# Shaping a minibinder against a DUF488 protein

Our target was a DUF488 domain-containing protein, possibly just one domain of it. The site was a helical patch on its surface, and the binder was a small protein of 82 residues.

Target sequence: MKLFTIGYEAATQGDVIGRLKAAGVETLVDVRAVAASRRAGFSKTLLGQSLNAEGIEYRHLRALGTPKAGREAAKKGYIREMRAIFADHLAEPASQLQLAELRALAADRRVALLCFEADHAGCHRAVLAEQLAAEDGFEVVNL

Starting binder sequence: NKKVRKEAKKLAKIFAKDVVKYYPDVDEARVEKIAARWFNIALDPKESKKKRLKAVKILLNIAKGKSPFLIRMLNKIRNKIL

A model of the two together, with the target as the first chain:
């Protein structure tokens, strides 16, 4: 079973949707802690509307987003620190509940994880993808 | 299987009610919905032992470290699978 990831840092909404369609993604799971965006078309509401128009379901799993301290560490390039902060955050019940929800979605359909960074390695989505690959046997495809 | 679905609904309600005692910021109805899916897998003898044990682990991770009652309940289910 494949699990996809995608970042929008260097992309338009059309580019992102085009890549999702080409990969046959059925559900985009937004794992941003803050889904408000100054990038055109990437606010929660606008992105969700555009995806629904193309037959792609949008879900926002906010508790799978990096807390502020982790986002600040990532901005400074402290990727190991960001990953440690995010791992501690994932242990919280709200995060574990949404992780259980993500596992259920990804078991039944082709899912892509969305966050900002173009390079998945600099983003907490890599931590999520690595965990699902190791524990659930997903093949990760970074779009 | 109606029997599995009925028991899964029952356990999911118990699970959600207990989780919110320790984690009041989580939505009880959402906990119940997600837990029901994993209880349906854990309790279904047609599912592989591997899938059933993973479902129990997912539920244990939600309850982890805070609910002795849920941990005991989930460990009893796990022991019946093993």
């Amino acid at each position: 079973m494949k699990l996809f990831t995608i970042g929008y840092e260097a992309a338009t909404q059309g580019d992102v949707i085009g890549r999702l369609k080409a990969a046959g993604v059925e559900t985009l799971v937004d794992v941003r802690a803050v889904a408000a965006s100054r990038r055109a078309g990437f606010s929660k509401t606008l992105l969700g509307q555009s995806l629904n128009a193309e037959g792609i379901e949008y879900r926002h799993l906010r508790a799978l987003g990096t807390p502020k301290a982790g986002r600040e560490a990532a901005k400074k390039g402290y990727i190991r620190e960001m990953r440690a902060i995010f791992a501690d955050h994932l242990a919280e019940p709200a995060s574990q509940l949404q992780l259980a929800e993500l596992r259920a979605l990804a078991a039944d359909r082709r899912v892509a994880l969305l966050c900002f960074e173009a390079d998945h390695a600099g983003c907490h989505r890599a931590v999520l993808a690595e965990q699902l690959a190791a524990e659930d046997g997903f093949e990760v495809v970074n779009l | 299987n109606k029997k599995v679905r009925k028991e899964a609904k029952k356990l999911a309600k118990i699970f959600a009610k207990d989780v919110v005692k320790y984690y009041p910021d989580v939505d009880e109805a959402r906990v119940e919905k997600i837990a029901a899916r994993w209880f349906n897998i854990a309790l279904d003898p047609k599912e592989s032992k591997k899938k059933r044990l993973k479902a129990v682990k997912i539920l244990l991770n939600i309850a982890k470290g805070k609910s002795p009652f849920l941990i005991r309940m989930l460990n009893k289910i796990r022991n019946k699978i093993l």

Picture the site as a nonpolar strip formed by the target's Pro93, Ala94, Leu97, Ala100 and Ala104, bordered by its polar Gln96 and charged Glu101, Arg103, Glu135 and Asp136.

Every structure and binding outcome here was predicted by computer modelling, and none was measured. Each design made one substitution in the parent sequence, meaning the best design up to that point, and was compared with it.

## 1. K54N

We begin in the binder's third helix, where Lys54 formed a salt bridge with the target's Asp136. K54N was computed to be neutral, and lysine stayed. Asn54 hydrogen-bonded to the same aspartate, while binder Lys57 gained a salt bridge to target Glu135. These may have made up for the lost charge pair.

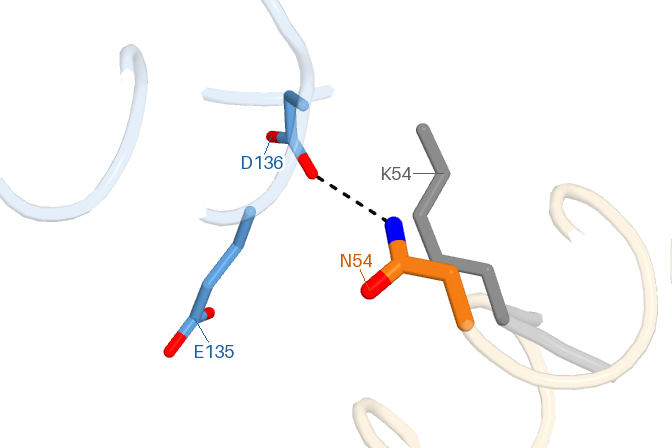
K54N beside target Glu135 and Asp136, with the old side chain in gray, the new one in orange and target residues in blue. Throughout, dashed lines are the polar contacts of just the one model drawn; a bond that most other predictions lack is treated as absent in the text.

## 2. F69K

Phe69, in the binder's fourth helix, had no lasting contact with the target. F69K performed about as well as the parent sequence in silico and was not kept. The lysine made no lasting contact either, which probably explains why such different chemistry mattered so little.

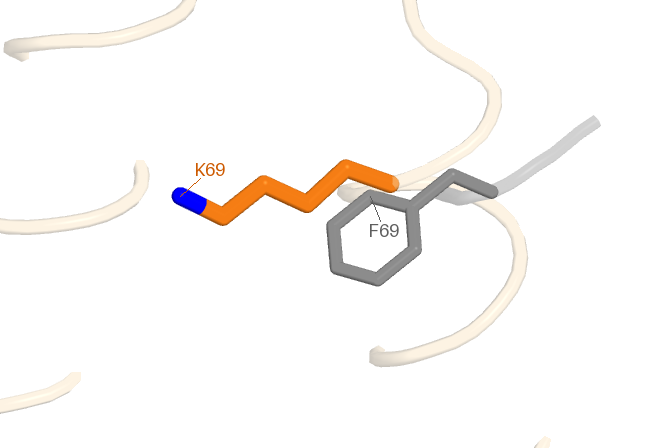
F69K, with no target residue near enough to be drawn.

## 3. I58D

Back in the binder's third helix, Ile58 rested against the target's Ala100 and Arg103. I58D gave a far poorer predicted binder, which could not be placed reliably on the target. You might expect aspartate to pair with the arginine, but burying a charge beside the alanine probably cost more than any pairing could repay.

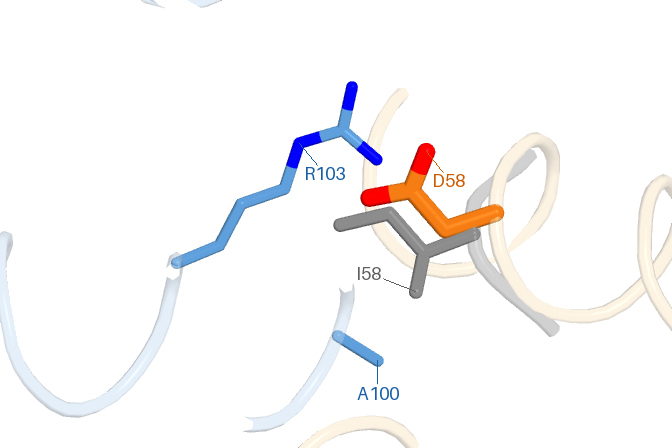
I58D laid onto the pose of the parent sequence, with target Ala100 and Arg103.

## 4. N61T

One turn along, binder Asn61 lay against target Gln96. The N61T design underperformed in silico, and its position on the target was uncertain. Threonine branches close to the backbone and lacks an amide, so it may have been a worse match for the glutamine.

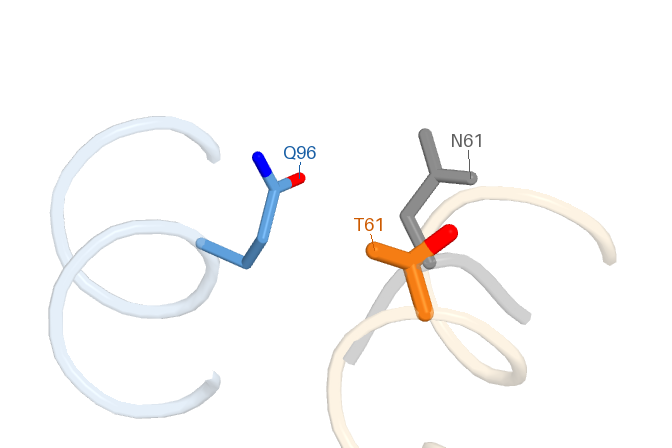
N61T beside target Gln96.

## 5. V26Y

Val26, in a binder loop, touched the target's Ala94. V26Y made little difference to predicted binding, so valine remained. Tyr26 contacted target Ala94 and Leu97 and hydrogen-bonded to the alanine's backbone. Notice that the added contacts brought no advantage, for reasons the contacts alone did not reveal.

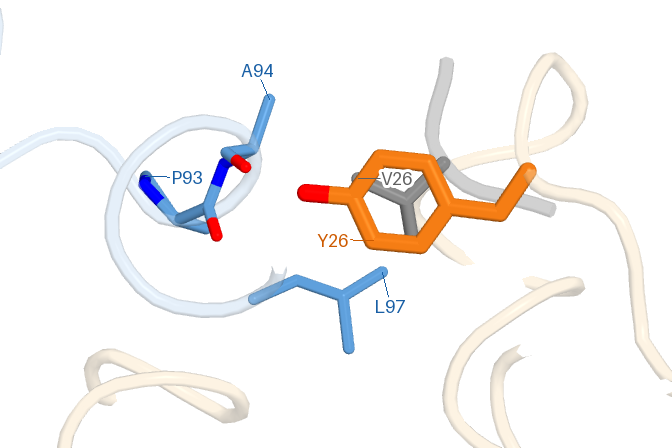
V26Y with target Pro93, Ala94 and Leu97.

## 6. I58W

I58W put tryptophan where the binder's isoleucine met target Ala100 and Arg103. The substitution was computed to be strongly unfavorable, and no dependable bound arrangement emerged. Tryptophan is largely nonpolar too, so the likely problem was fitting its broad rings between the helices.

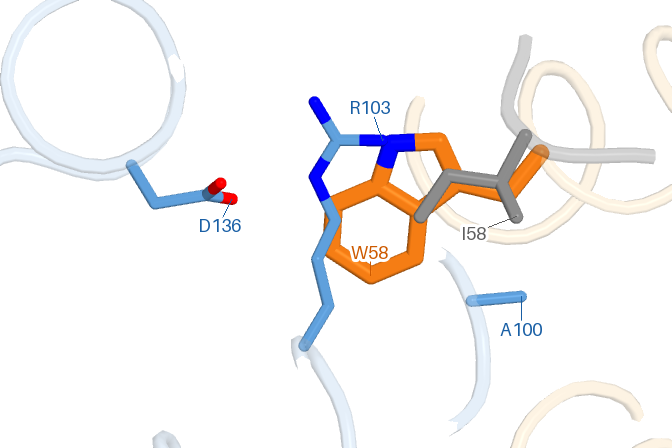
I58W with target Ala100, Arg103 and Asp136.

## 7. R37I

Arg37, in the binder's second helix, touched target Ala104, hydrogen-bonded to its backbone and formed a salt bridge with target Asp108. R37I outperformed the parent sequence in silico and was carried forward. Ile37 kept only the nonpolar contact with Ala104. A compact hydrocarbon may have suited that alanine better, since exposed polar bonds compete with water and require a flexible arginine to hold still.

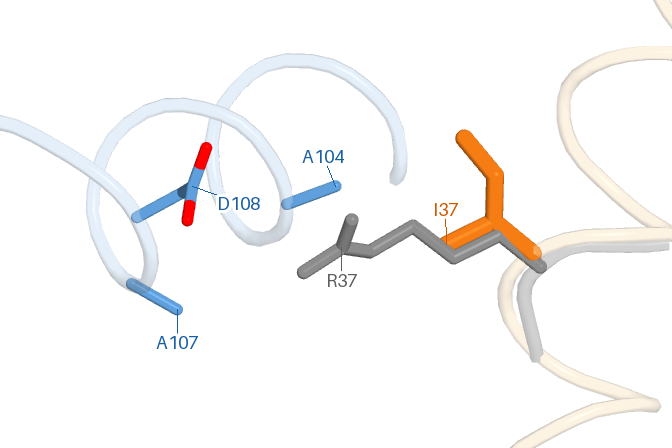
R37I with target Ala104, Ala107 and Asp108.

## 8. V31F

In the same binder helix, Val31 sat against the target's Leu97. With V31F, the design was a much poorer predicted binder and had no convincing placement on the target. The ring probably needed more room than the protruding leucine allowed.

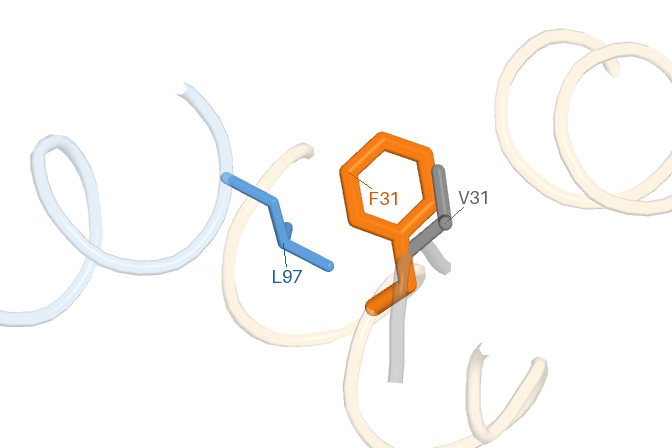
V31F beside target Leu97.

## 9. I58V

I58V removed one carbon from the binder side chain that met target Ala100 and Arg103. The computed effect was negligible, and isoleucine stayed. Val58 still reached the alanine but no longer the arginine. Taken with aspartate and tryptophan, this suggested that a modest nonpolar group over Ala100 was what mattered.

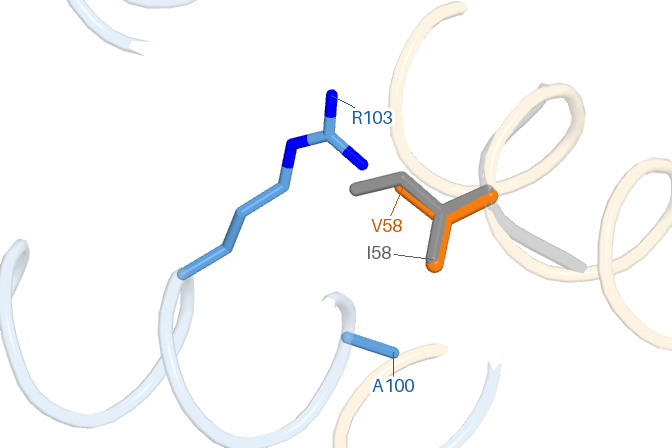
I58V with target Ala100 and Arg103.

## 10. N61Y

N61Y placed an aromatic ring where binder Asn61 touched target Gln96. It was computed to be unfavorable. Tyr61 still touched the glutamine, so contact alone seemed insufficient. With threonine also falling short, asparagine's particular shape and amide chemistry probably suited this spot.

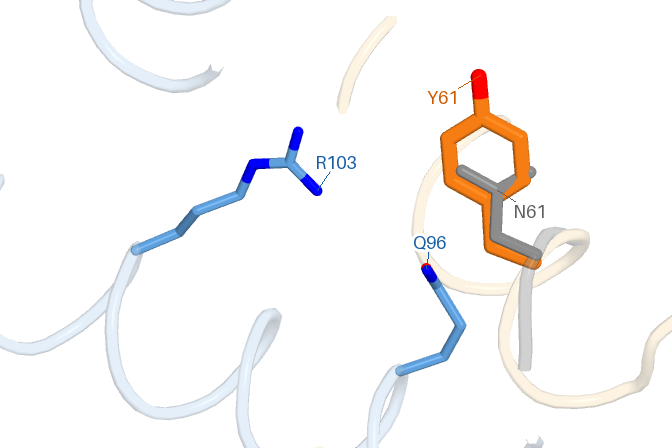
N61Y with target Gln96 and Arg103.

## 11. V31Y

We return to binder Val31 and its contact with target Leu97. V31Y underperformed the parent sequence in silico. Tyr31 retained that contact, but binder Val26 lost touch with target Ala94. The setback was smaller than with phenylalanine, yet both pointed to crowding, which here may have pushed the neighboring loop away.

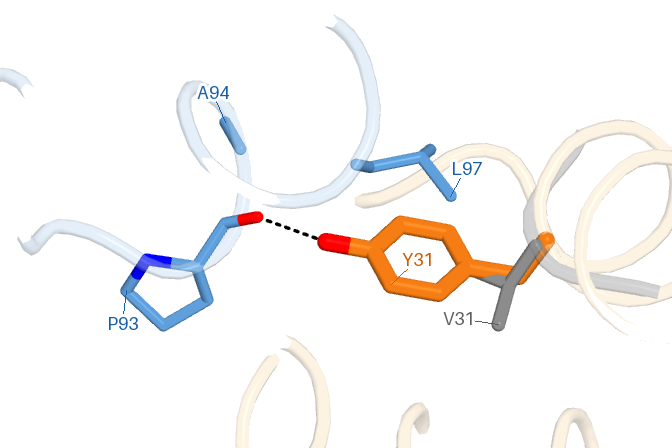
V31Y with target Pro93, Ala94 and Leu97.

## 12. W38M

Trp38, in the binder's second helix, hydrogen-bonded to the backbone of target Ala100 and lay against target Arg103 and Ala104. W38M produced a far poorer predicted binder.

Met38 made no persistent contact, and the effects spread. Binder Val26, Ile34 and Ile37 parted from target Ala94, Ala100 and Ala104, respectively. Meanwhile, binder Lys54 gained a hydrogen bond to the backbone of target Glu135, and binder Lys64 met target Pro93. Tryptophan's flat ring and hydrogen-bond donor, both absent from methionine, probably anchored the whole helix.

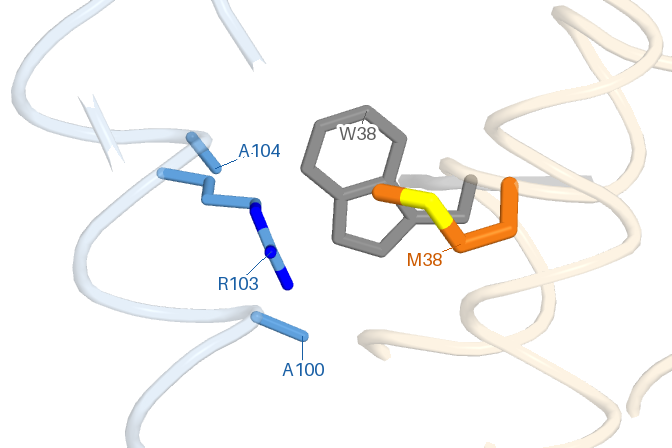
W38M with target Ala100, Arg103 and Ala104.

## 13. V26I

V26I added one carbon to the binder's loop valine, which touched target Ala94. The result was a better predicted binder and became the parent sequence. Ile26 contacted both Pro93 and Ala94 of the target. A somewhat larger aliphatic side chain may have fitted this end of the strip more snugly than valine or tyrosine.

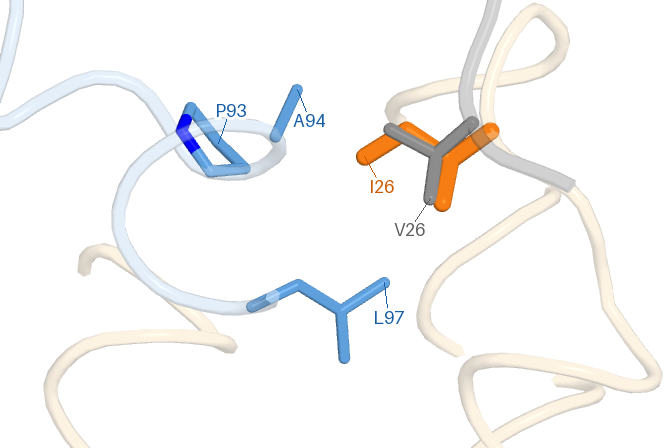
V26I with target Pro93, Ala94 and Leu97.

## 14. I62K

Ile62, in the binder's third helix, nestled against target Gln96 and Leu97. I62K underperformed by a wide margin in silico, leaving the bound arrangement uncertain. Lysine probably removed nonpolar cover from the leucine while bringing a charge into a sheltered place.

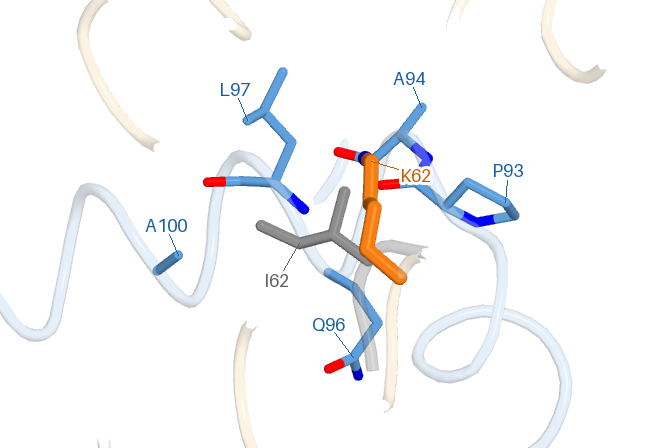
I62K laid onto the pose of the parent sequence, with target Pro93, Ala94, Gln96, Leu97 and Ala100.

## 15. K54L

Now consider binder Lys54 again, with its salt bridge to target Asp136. K54L was computed to be favorable and was kept. Leu54 lay against the target's Glu135 and Asp136. Even acidic residues have nonpolar carbons, and leucine may have covered them better than lysine or asparagine did.

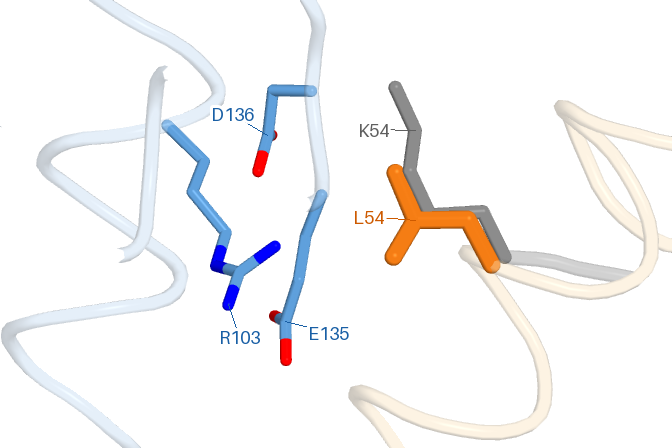
K54L with target Arg103, Glu135 and Asp136.

## 16. K64G

In the parent sequence at this stage, the binder's loop residue Lys64 leaned on target Pro93. K64G outperformed that sequence in silico and was carried forward. Gly64 only grazed the proline, so the contacts did not explain the gain. Glycine's backbone freedom may have let the loop relax.

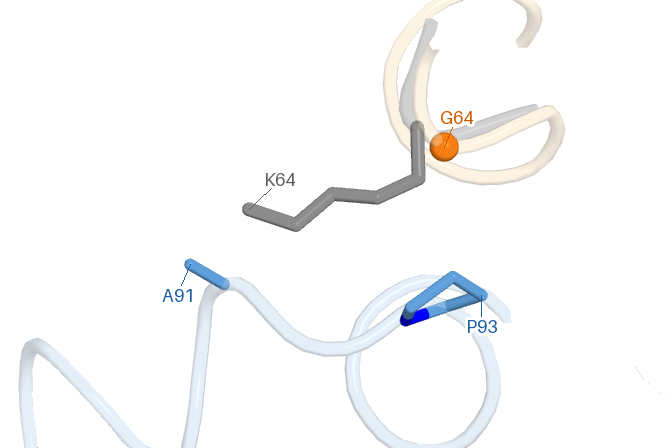
K64G with target Ala91 and Pro93.

## 17. Y23W

Tyr23, another binder loop residue, also rested on target Pro93. Y23W gave a comparable predicted binder, and tyrosine was retained. Trp23 made the same contact. Aromatic faces often sit well against proline, and either ring seemed adequate here.

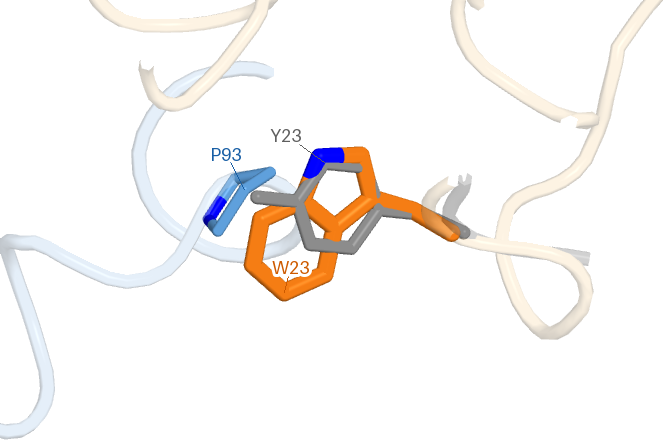
Y23W beside target Pro93.

## 18. I34K

From the binder's second helix, Ile34 touched target Leu97, Ala100 and Glu101. I34K was computed to be highly unfavorable. Lys34 still met Leu97 and Glu101 but left Ala100. Binder Trp38 traded its hydrogen bond to that alanine's backbone for a simple contact, and binder Ile37 lost target Ala104. Despite the nearby glutamate, a charge here apparently unsettled the helix on the strip.

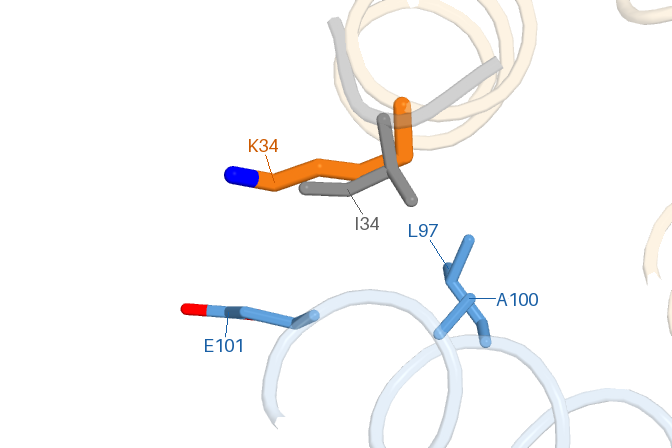
I34K with target Leu97, Ala100 and Glu101.

## 19. I26L

I26L moved the branch point of the binder side chain that touched target Pro93 and Ala94. The design roughly matched the parent sequence in silico, so isoleucine stayed. Leu26 contacted only Ala94, suggesting that aliphatic size mattered more here than reaching the proline.

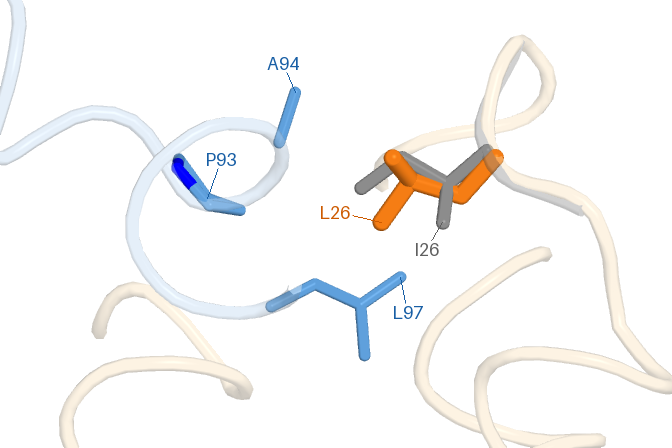
I26L with target Pro93, Ala94 and Leu97.

## What this target wants from a binder

The best design overall carried V26I+R37I+K54L+K64G. It was a far better predicted binder than the starting design, and its interface was modelled with confidence.

Final binder sequence: NKKVRKEAKKLAKIFAKDVVKYYPDIDEARVEKIAAIWFNIALDPKESKKKRLLAVKILLNIAGGKSPFLIRMLNKIRNKIL

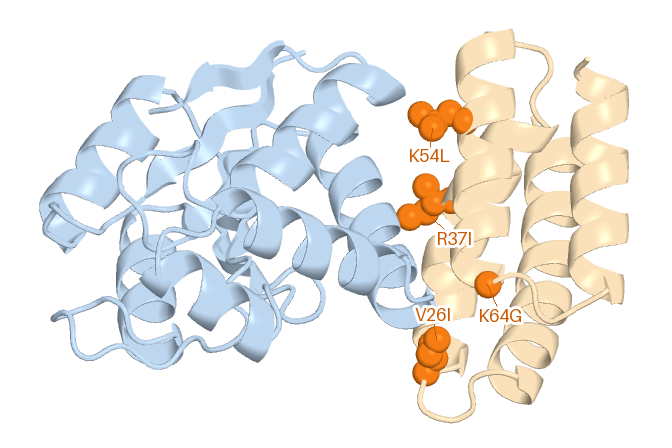
The whole final complex, with the target in pale blue, the binder in pale orange and side chains that differ from the start as orange spheres.

So what should you take away? The predictions favored a closely fitted nonpolar core. Binder Trp38 appeared to anchor it, hydrogen-bonding to the backbone of target Ala100, while binder Val31, Ile34, Ile58 and Ile62 covered the surface around target Leu97 and Ala100. Valine served about equally well at binder position 58.

Around that core, the predictions favored medium-sized aliphatic side chains on the binder: isoleucine or leucine at 26, isoleucine at 37 and leucine at 54, the latter two even at the expense of salt bridges. They preferred glycine to lysine at 64 and accepted tyrosine or tryptophan at 23. At 61 they favored asparagine, which hydrogen-bonded to target Gln96 in the final complex. Binder Arg30 and Lys57 formed salt bridges with target Glu101 and Glu135, respectively, although no substitution tested their value.

The changes to avoid in the binder, by these predictions, were charges at 34, 58 or 62, aromatic bulk at 31 or 58, and the loss of Trp38 or Asn61. A side chain's fit to the target's nonpolar strip appeared to matter more than simply adding contacts.